# Side-chain swaps in a minibinder against a gammaproteobacterial acyltransferase

The target is a phospholipid/glycerol acyltransferase domain-containing protein from Gammaproteobacteria.

Target sequence: MSVNSQTIPEYHRAHRSSVAQWLGRSLLRLWGGWRVVGDVPAQRRLIIAVGPHTSNWDFFICLAAMLALDMRIHWLAKHSVFRPPLAGLLVRLGGIAVNRGKPEGMAADIAARLNQAEAMMIAITPEGTRKKVARLKTGFVRIARAADCPVLPLILDFQHRELRLHPLFWPTDNADQDAAAIRLLFATATAKIPANF

Starting minibinder: MEYEELREKFEKKGIDEEALEKLFKEFKKKYGITIKPKSSNIEAFKVLLNQLLYGEKNPSRRNDKFYKKLKEILVEYFEE

This is the structural model for those sequences.
């Protein structure tokens, strides 16, 4: 079932202009007819883990979906991305500049943001760049655990043009196993659907 | 089979590595999902089993496409 803005909890609405929402819908249609499907959780604070792909297309598709659904979602990017004249726009779209030189301080800052907010969603790509997937595999889980909030796996299914909302994943005591479990869930994005099942 | 009964069978019998390989094989046979039987995937699969069986904070798992498949294969395994 396709998700629309009316199914989004009010505490997660961004209240953007109808032009911005129209732009999001138009880009999703232009880029192959992408839909958001699944159940939107009734959860005020969460980490969205995006995968399995970590290309520039992943970012733009997710951004378009955020606009189309009128969702207030924050997302992390290295500080060098936030350059004039786009810095203000990117911040208004939910961008949070991060310094990768201090990963422990970074995780604590993000967890504190989640703990201080009445409602907040932060999107993280656990795989990072394709070259550095191994180094950043557990950060999103560690942040979620520090903030005492669940992870919402968002599966990018390019075969079916779907952004699939997976059920909430509650972190355990073992971040490595948690991250591996999320990657296993991402494998469904490439699963072939049998015609006669 | 309901979640209560499935939990009970999981707690009594458990799932060793041989059983996990059978479940991975059924995933491939039924759904085309290939899970290599290496230790990281085995541990990940166990975490997902626990989320399925004990995730009371997460009722939407009952309707999820992946968890429905996992439950189905698990039920068949315990009915043998």
């Amino acid at each position: 079932m396709s998700v629309n803005s009316q199914t989004i909890p009010e505490y997660h609405r961004a209240h953007r202009s109808s032009v911005a929402q129209w732009l999001g819908r138009s880009l999703l249609r232009l880029w192959g007819g992408w839909r958001v499907v699944g159940d939107v959780p009734a959860q005020r604070r969460l980490i969205i883990a995006v995968g399995p792909h970590t290309s520039n297309w992943d970012f733009f598709i997710c951004l378009a979906a955020m606009l189309a659904l009128d969702m207030r979602i924050h997302w992390l990017a290295k500080h060098s991305v936030f350059r004039p004249p786009l810095a203000g726009l990117l911040v208004r779209l939910g961008g949070i500049a991060v310094n990768r030189g201090k990963p422990e301080g970074m995780a604590a800052d993000i967890a504190a943001r989640l703990n201080q907010a009445e409602a907040m969603m932060i999107a993280i790509t656990p795989e990072g760049t394709r070259k550095k997937v191994a180094r950043l595999k557990t950060g999103f889980v560690r942040i979620a655990r520090a903030a005492d909030c669940p992870v919402l796996p968002l599966i990018l299914d390019f075969q079916h043009r779907e952004l699939r909302l997976h059920p909430l994943f509650w972190p355990t005591d073992n971040a490595d196993q948690d991250a591996a479990a999320i990657r296993l869930l991402f494998a469904t994005a490439t699963a072939k659907i049998p015609a006669n099942f | 089979m309901e979640y209560e009964e499935l939990r009970e069978k999981f707690e009594k019998k458990g799932i060793d590595e041989e059983a996990l390989e059978k479940l991975f094989k059924e995933f491939k046979k039924k759904y085309g999902i290939t899970i290599k039987p290496k230790s990281s995937n085995i541990e990940a699969f166990k975490v997902l089993l626990n989320q399925l069986l004990y995730g009371e904070k997460n009722p939407s798992r009952r309707n999820d496409k992946f968890y429905k498949k996992l439950k189905e294969i698990l039920v068949e395994y315990f009915e043998e």

Every structure and binding effect described here is computed, and none is measured.

## Helix 3 and its surroundings

Round 1 makes the swap Phe45→His in the starting binder, which is our template, the best design so far. The predicted interaction with the target suffers badly. Phe45, on the binder's helix 3, only grazes target Leu184, yet with histidine there the complex has no reliable placement. So slight a contact does not explain the loss. The hydrophobic ring may instead support the binder's own fold, a job that a smaller, polar ring would do poorly.

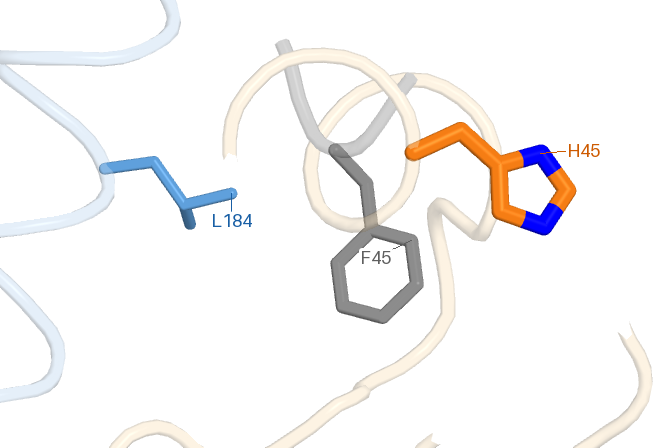
Phe45→His is shown near target Leu184, with the old side chain in gray, the new one in orange and the target's residues in blue. Dashes in these pictures mark polar contacts in a single prediction; a bond that most other predictions lack is treated as absent in the text.

Round 2 tries Ser40→Glu, also on helix 3, and the variant is predicted to engage the target more strongly than the template does. Serine has no lasting contact, whereas glutamate rests against target Ala180. Its extra methylene groups probably supply the reach to cover that small nonpolar side chain, although binder Val47 loses touch with target Gln177. The Glu40 variant becomes the template.

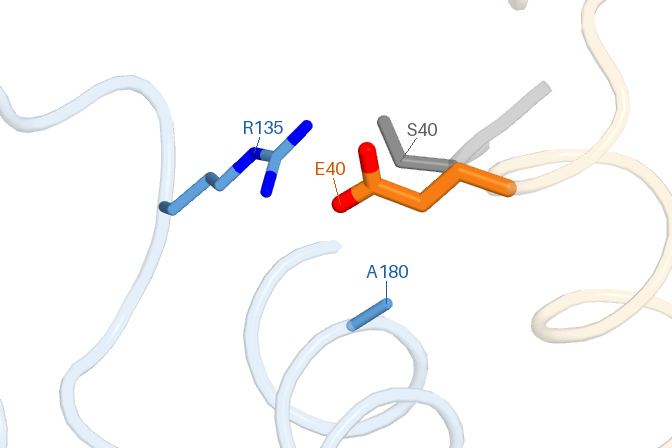
Ser40→Glu is shown with target Arg135 and Ala180.

Once Lys71→Phe is introduced on helix 5 in round 3, the design becomes a weaker binder in the model. Neither residue has a stable contact with the target, so the aromatic ring gains no partner in exchange for the lost charge. A hydrogen bond appears between binder Asp64 and target His166, which leaves the decline unexplained by the contacts. The template keeps Lys71.

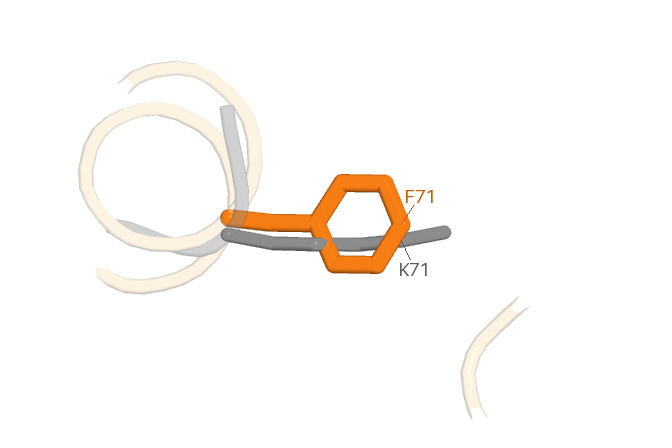
Lys71→Phe is shown with no target residue near enough to draw.

In round 4, our calculations indicate that Ala44→Ser disfavors complex formation. Both side chains sit on helix 3 against target Ala180 and Ala181, so the partners stay the same while the chemistry changes. Serine adds bulk and a hydroxyl that gains no hydrogen bond to the target, probably a poor match for a close, nonpolar surface. The swap is dropped.

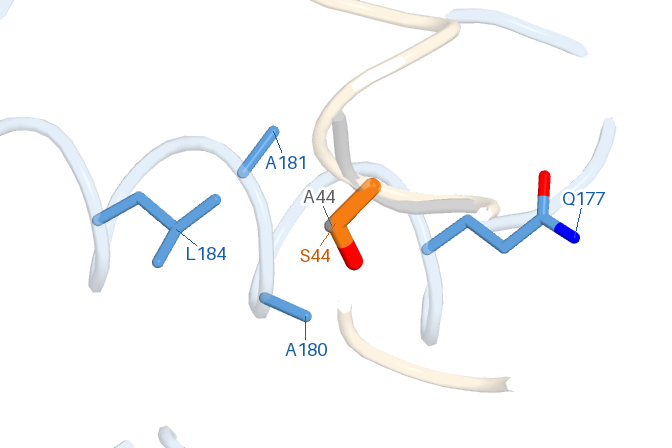
Ala44→Ser is shown with target Gln177, Ala180, Ala181 and Leu184.

Round 5 tests Lys29→Leu on helix 2, and the predicted affinity about equals that of the template. Neither lysine nor leucine settles against the target here. A hydrophobic side chain generally needs a surface to bury against before it can help binding. Lys29 stays.

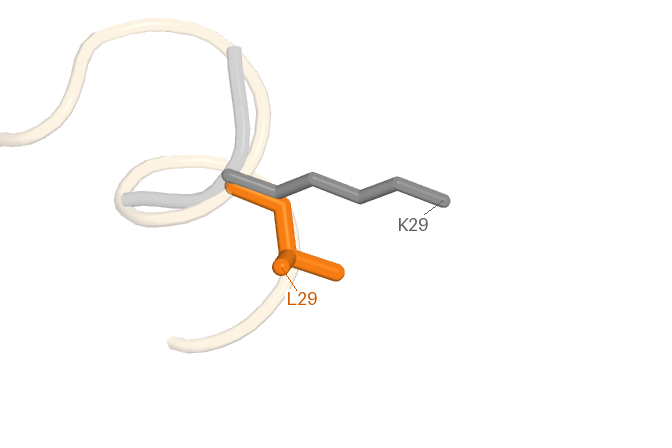
Lys29→Leu is shown with no target residue in range.

## The segment facing target Pro167

Asp64→Met, in round 6, is predicted to make the design bind far worse. Asp64 lies in the loop leading into the binder's helix 5 and leans on target Pro167. With methionine, the model finds no convincing arrangement for the complex. Aspartate often stabilizes turns and helix starts by accepting hydrogen bonds from the backbone, and a long nonpolar side chain may fail to hold this loop in shape. The template is unchanged.

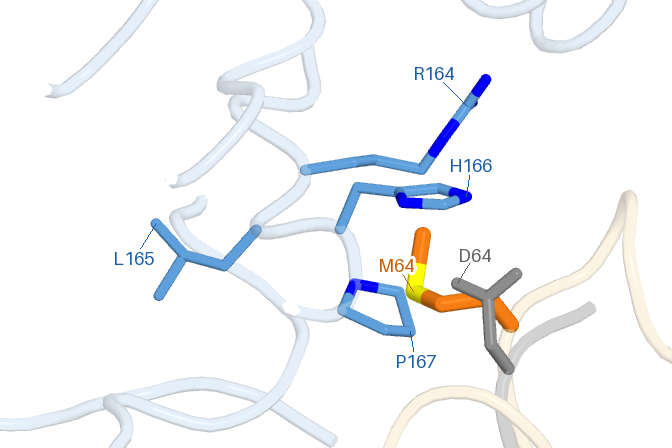
Asp64→Met is shown with target Arg164, Leu165, His166 and Pro167.

Round 7 brings Ser60→Trp to helix 4, and the modelled interaction with the target suffers. The small serine sits against target Asp39. Tryptophan merely brushes Asp39, Pro41 and Pro167, which suggests that its large ring finds no pocket at this edge of the interface. Ser60 is retained.

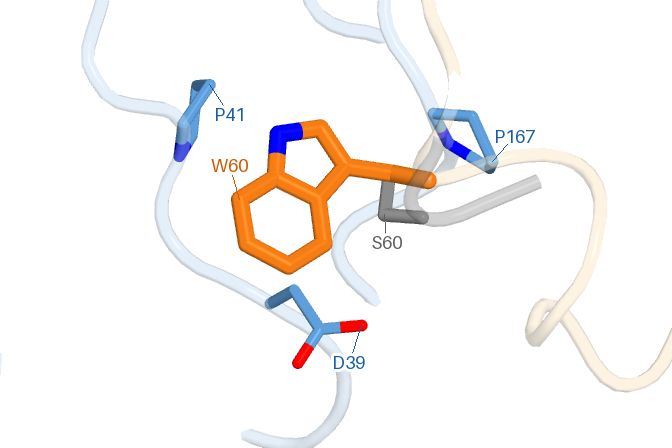
Ser60→Trp is shown with target Asp39, Pro41 and Pro167.

The Asn58→Ile variant of round 8 is expected to engage the target less strongly than the template does. From a binder loop, Asn58 lies against target Leu168 and hydrogen bonds to its backbone. Isoleucine has no side-chain amide to make that bond and keeps no regular contact at all. Binder Phe66 also leaves target His166, while Asp64 gains a hydrogen bond to it. The exposed target backbone seems to need a polar partner, and the template keeps Asn58.

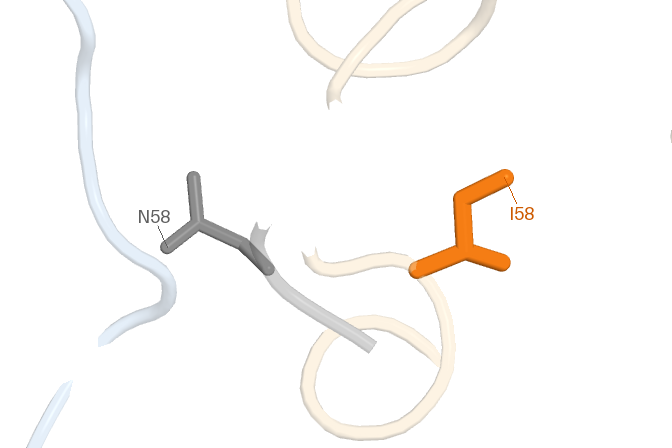
Asn58→Ile is shown with the old binder laid onto the new pose and no target residue close enough to draw.

With Asp64→Phe in round 9, the design becomes a much weaker binder by prediction. The aspartate's contact with target Pro167 again gives way to a complex that cannot be placed reliably. Aromatic rings often stack well on proline, but phenylalanine fares as poorly here as flexible methionine. Both results suggest that this loop needs the short length or the carboxylate of Asp64, which remains in place.

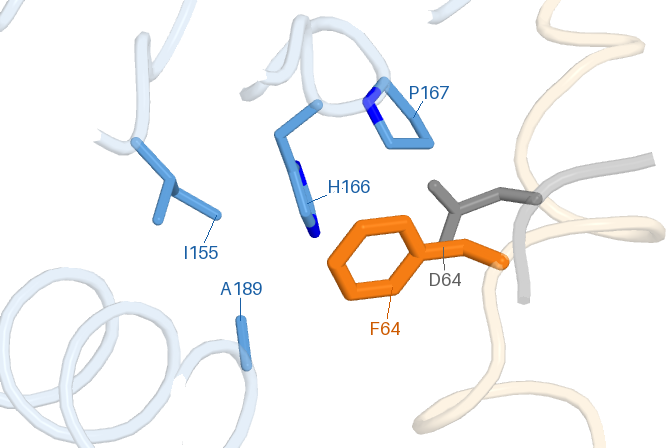
Asp64→Phe is shown with target Ile155, His166, Pro167 and Ala189.

## Helix 2 and the loops on either side

For round 10, the calculations indicate that Lys30→Tyr disfavors formation of the complex. Neither side chain holds a contact from this helix 2 position, but the binder shifts on the target. Binder Leu48 loses target Ala181, and binder Asn58 loses both its packing and its backbone hydrogen bond with target Leu168. The cost probably comes from these distant losses, showing how a swap can act without touching the target. It is not carried forward.

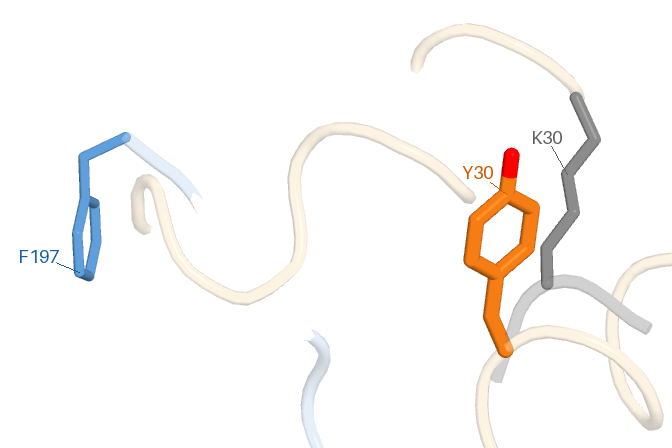
Lys30→Tyr is shown with target Phe197.

Round 11 changes the next residue with Tyr31→Leu, and the computed affinity exceeds that of the template. Tyrosine only skims target Ala191 and Lys192. Leucine packs against target Phe197, and its backbone forms a hydrogen bond with the backbone of Lys192. Binder Ile35 also gains target Ala187 and binder Lys65 gains Phe197, while binder Glu43 loses target Gln177.

Removing the bulky phenol may let the end of the target chain settle against helix 2. This variant, carrying Glu40 and Leu31, becomes the template.

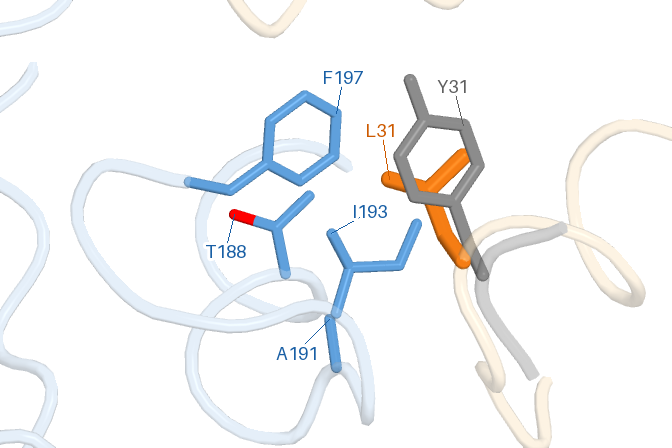
Tyr31→Leu is shown with target Thr188, Ala191, Ile193 and Phe197.

Gly14→Glu, in round 12, is predicted to make the design bind about the same. This binder loop position has no persistent target contact with either residue, so the new charge has no partner across the interface. Binder Ile35 slips off target Ala187 without an evident cost. The template keeps Gly14.

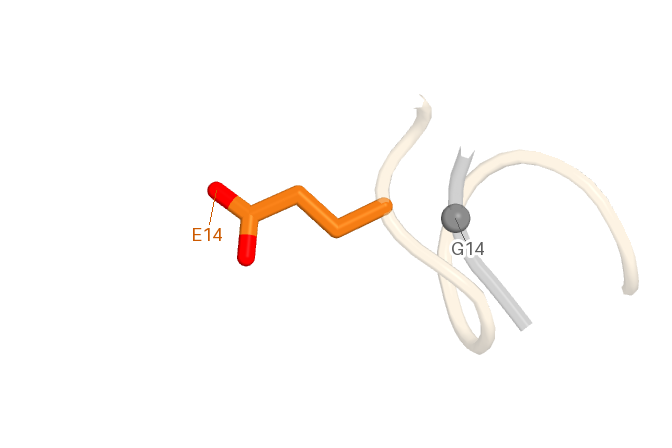
Gly14→Glu is shown with no target residue nearby to draw.

Round 13 makes Ile33→Val in the loop after helix 2, and the predicted interaction is essentially unaffected. Both residues pack against target Ala187 and Thr188. Valine is branched like isoleucine but one carbon shorter, and that carbon appears dispensable on this part of the target helix. With nothing gained, Ile33 stays.

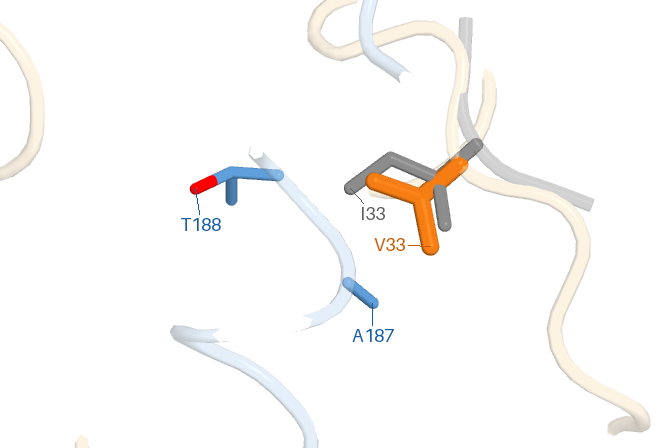
Ile33→Val is shown with target Ala187 and Thr188.

In round 14, the Leu31→Ala variant is modelled to engage the target about as strongly as the template does. Alanine still touches target Phe197, but the backbone hydrogen bond to target Lys192 disappears. This refines the lesson of round 11, since neither that bond nor the full leucine side chain seems necessary. The earlier gain more likely comes from exchanging tyrosine for something smaller and nonpolar. Leu31 remains in the template.

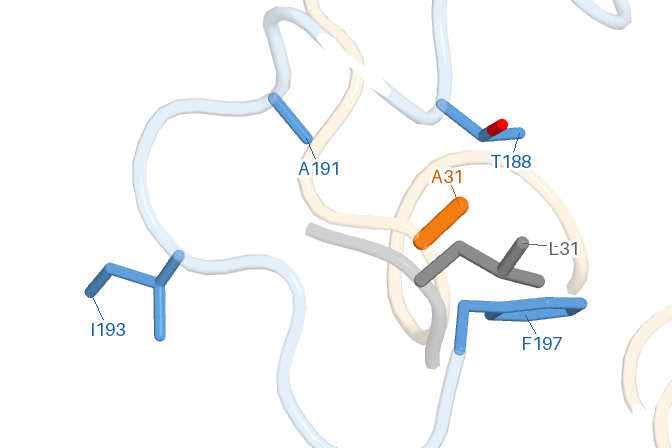
Leu31→Ala is shown with target Thr188, Ala191, Ile193 and Phe197.

## Across the target's loop and helix

After Tyr67→Ser on helix 5 in round 15, the design is predicted to be neither a tighter nor a weaker binder. Tyrosine covers target His166 and Pro167, which serine hardly reaches, and the binder shifts its position. Binder Glu43 now meets target Gln177, the backbone of binder Gly55 hydrogen bonds to target Trp170, and binder Lys65 forms a salt bridge with target Glu162.

Meanwhile, binder Leu31, Ile35 and Lys57 lose target Phe197, Ala187 and Trp170, respectively. The gains and losses plausibly cancel, so a level outcome can conceal a rearranged interface. The template keeps Tyr67.

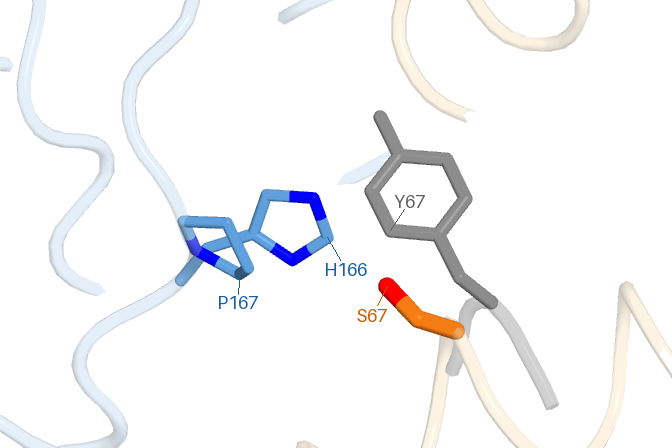
Tyr67→Ser is shown with target His166 and Pro167.

In round 16, the calculations indicate that Leu48→Met disfavors the complex. From helix 3, leucine nests against target Ala181, Leu184 and Leu185. Methionine keeps Ala181 and Leu185 but trades Leu184 for Phe169. Both side chains are hydrophobic, so shape probably decides the matter, with compact, branched leucine fitting better than a flexible, unbranched chain. Leu48 is retained.

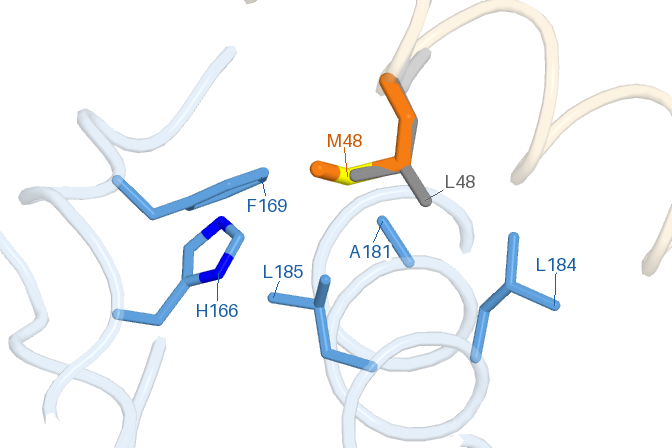
Leu48→Met is shown with target His166, Phe169, Ala181, Leu184 and Leu185.

Round 17 tests Ile33→Leu, whose predicted affinity roughly equals that of the template. Moving the branch point loosens this loop residue's contact with target Ala187 and Thr188 to a light touch. Elsewhere, binder Glu40 gains a salt bridge with target Arg183, and binder Asn58 reaches target Pro167. These may compensate, though the valine result also suggests that position 33 simply tolerates different aliphatic shapes. Ile33 stays.

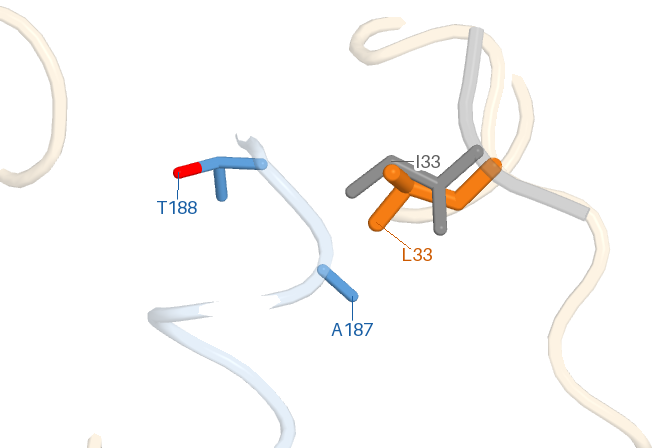
Ile33→Leu is shown with target Ala187 and Thr188.

Ala44→Gly, in round 18, is predicted to make the design bind the target better. In the current template, alanine packs against target Ala180, whereas glycine only lightly touches Gln177, Ala180, Ala181 and Leu184. Binder Glu43 now packs against and hydrogen bonds to target Gln177, and binder Asn58 gains target Pro167. Binder Ile35 and Lys65 lose target Ala187 and Phe197, respectively.

Glycine usually costs helix stability, but removing the methyl group may let helix 3 seat more comfortably on the target helix. A shortage of room would also fit the decline with the larger serine in round 4. The Gly44 variant becomes the template.

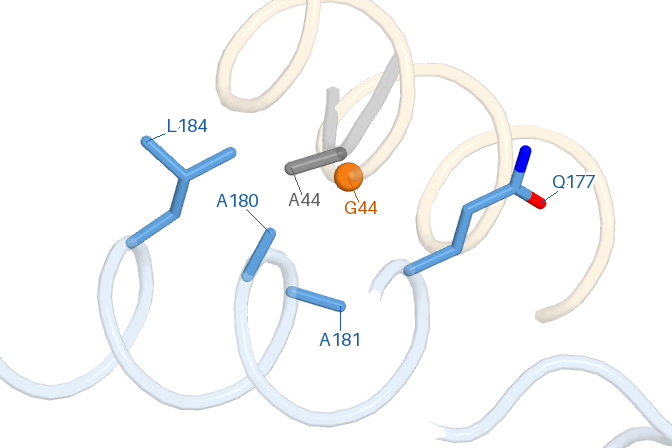
Ala44→Gly is shown with target Gln177, Ala180, Ala181 and Leu184.

## The interface as a whole

The best design overall carries Tyr31→Leu + Ser40→Glu + Ala44→Gly. It is predicted to bind far better than the starting design, and its interface is modelled with confidence.

Final minibinder: MEYEELREKFEKKGIDEEALEKLFKEFKKKLGITIKPKSENIEGFKVLLNQLLYGEKNPSRRNDKFYKKLKEILVEYFEE

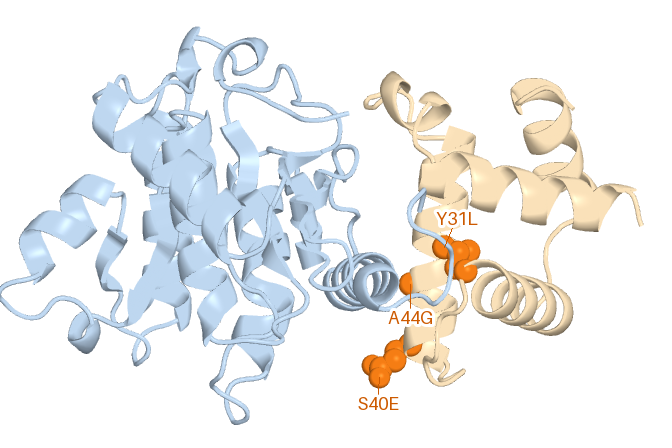
The final complex is shown with the target in pale blue, the binder in pale orange and the side chains that differ from the start as orange spheres.

The predictions favor a close, nonpolar fit along the target helix that runs from Gln177 to Thr188. Binder Leu48 covers Ala181, Leu184 and Leu185, and is preferred to methionine. Binder Val47 meets target Phe169, Gln177 and Ala181, while binder Phe24 and Ile35 rest on Leu184. Binder Phe66 bridges target His166, Leu185 and Thr188. Within the binder, position 44 does best with glycine, position 40 prefers glutamate to serine, position 31 takes a nonpolar residue smaller than tyrosine, and position 33 accepts isoleucine, valine or leucine.

Along the target loop from His166 to Trp170, the predictions favor polar side chains that can bond to the backbone. Binder Asn58 does so at Leu168, and binder Gln51, not varied here, does so at Trp170. Binder Lys57 lies against Trp170, and binder Arg61, Asp64 and Tyr67 gather around Pro167, although Tyr67 can give way to serine. Binder Glu43 adds a hydrogen bond to Gln177 on the neighboring helix.

The predictions most strongly discourage replacing binder Asp64 with a large hydrophobic residue or binder Phe45 with histidine. They also weigh against serine at position 44, isoleucine at 58 and aromatic rings at 30, 60 or 71, where the added bulk finds no firm seat on the target.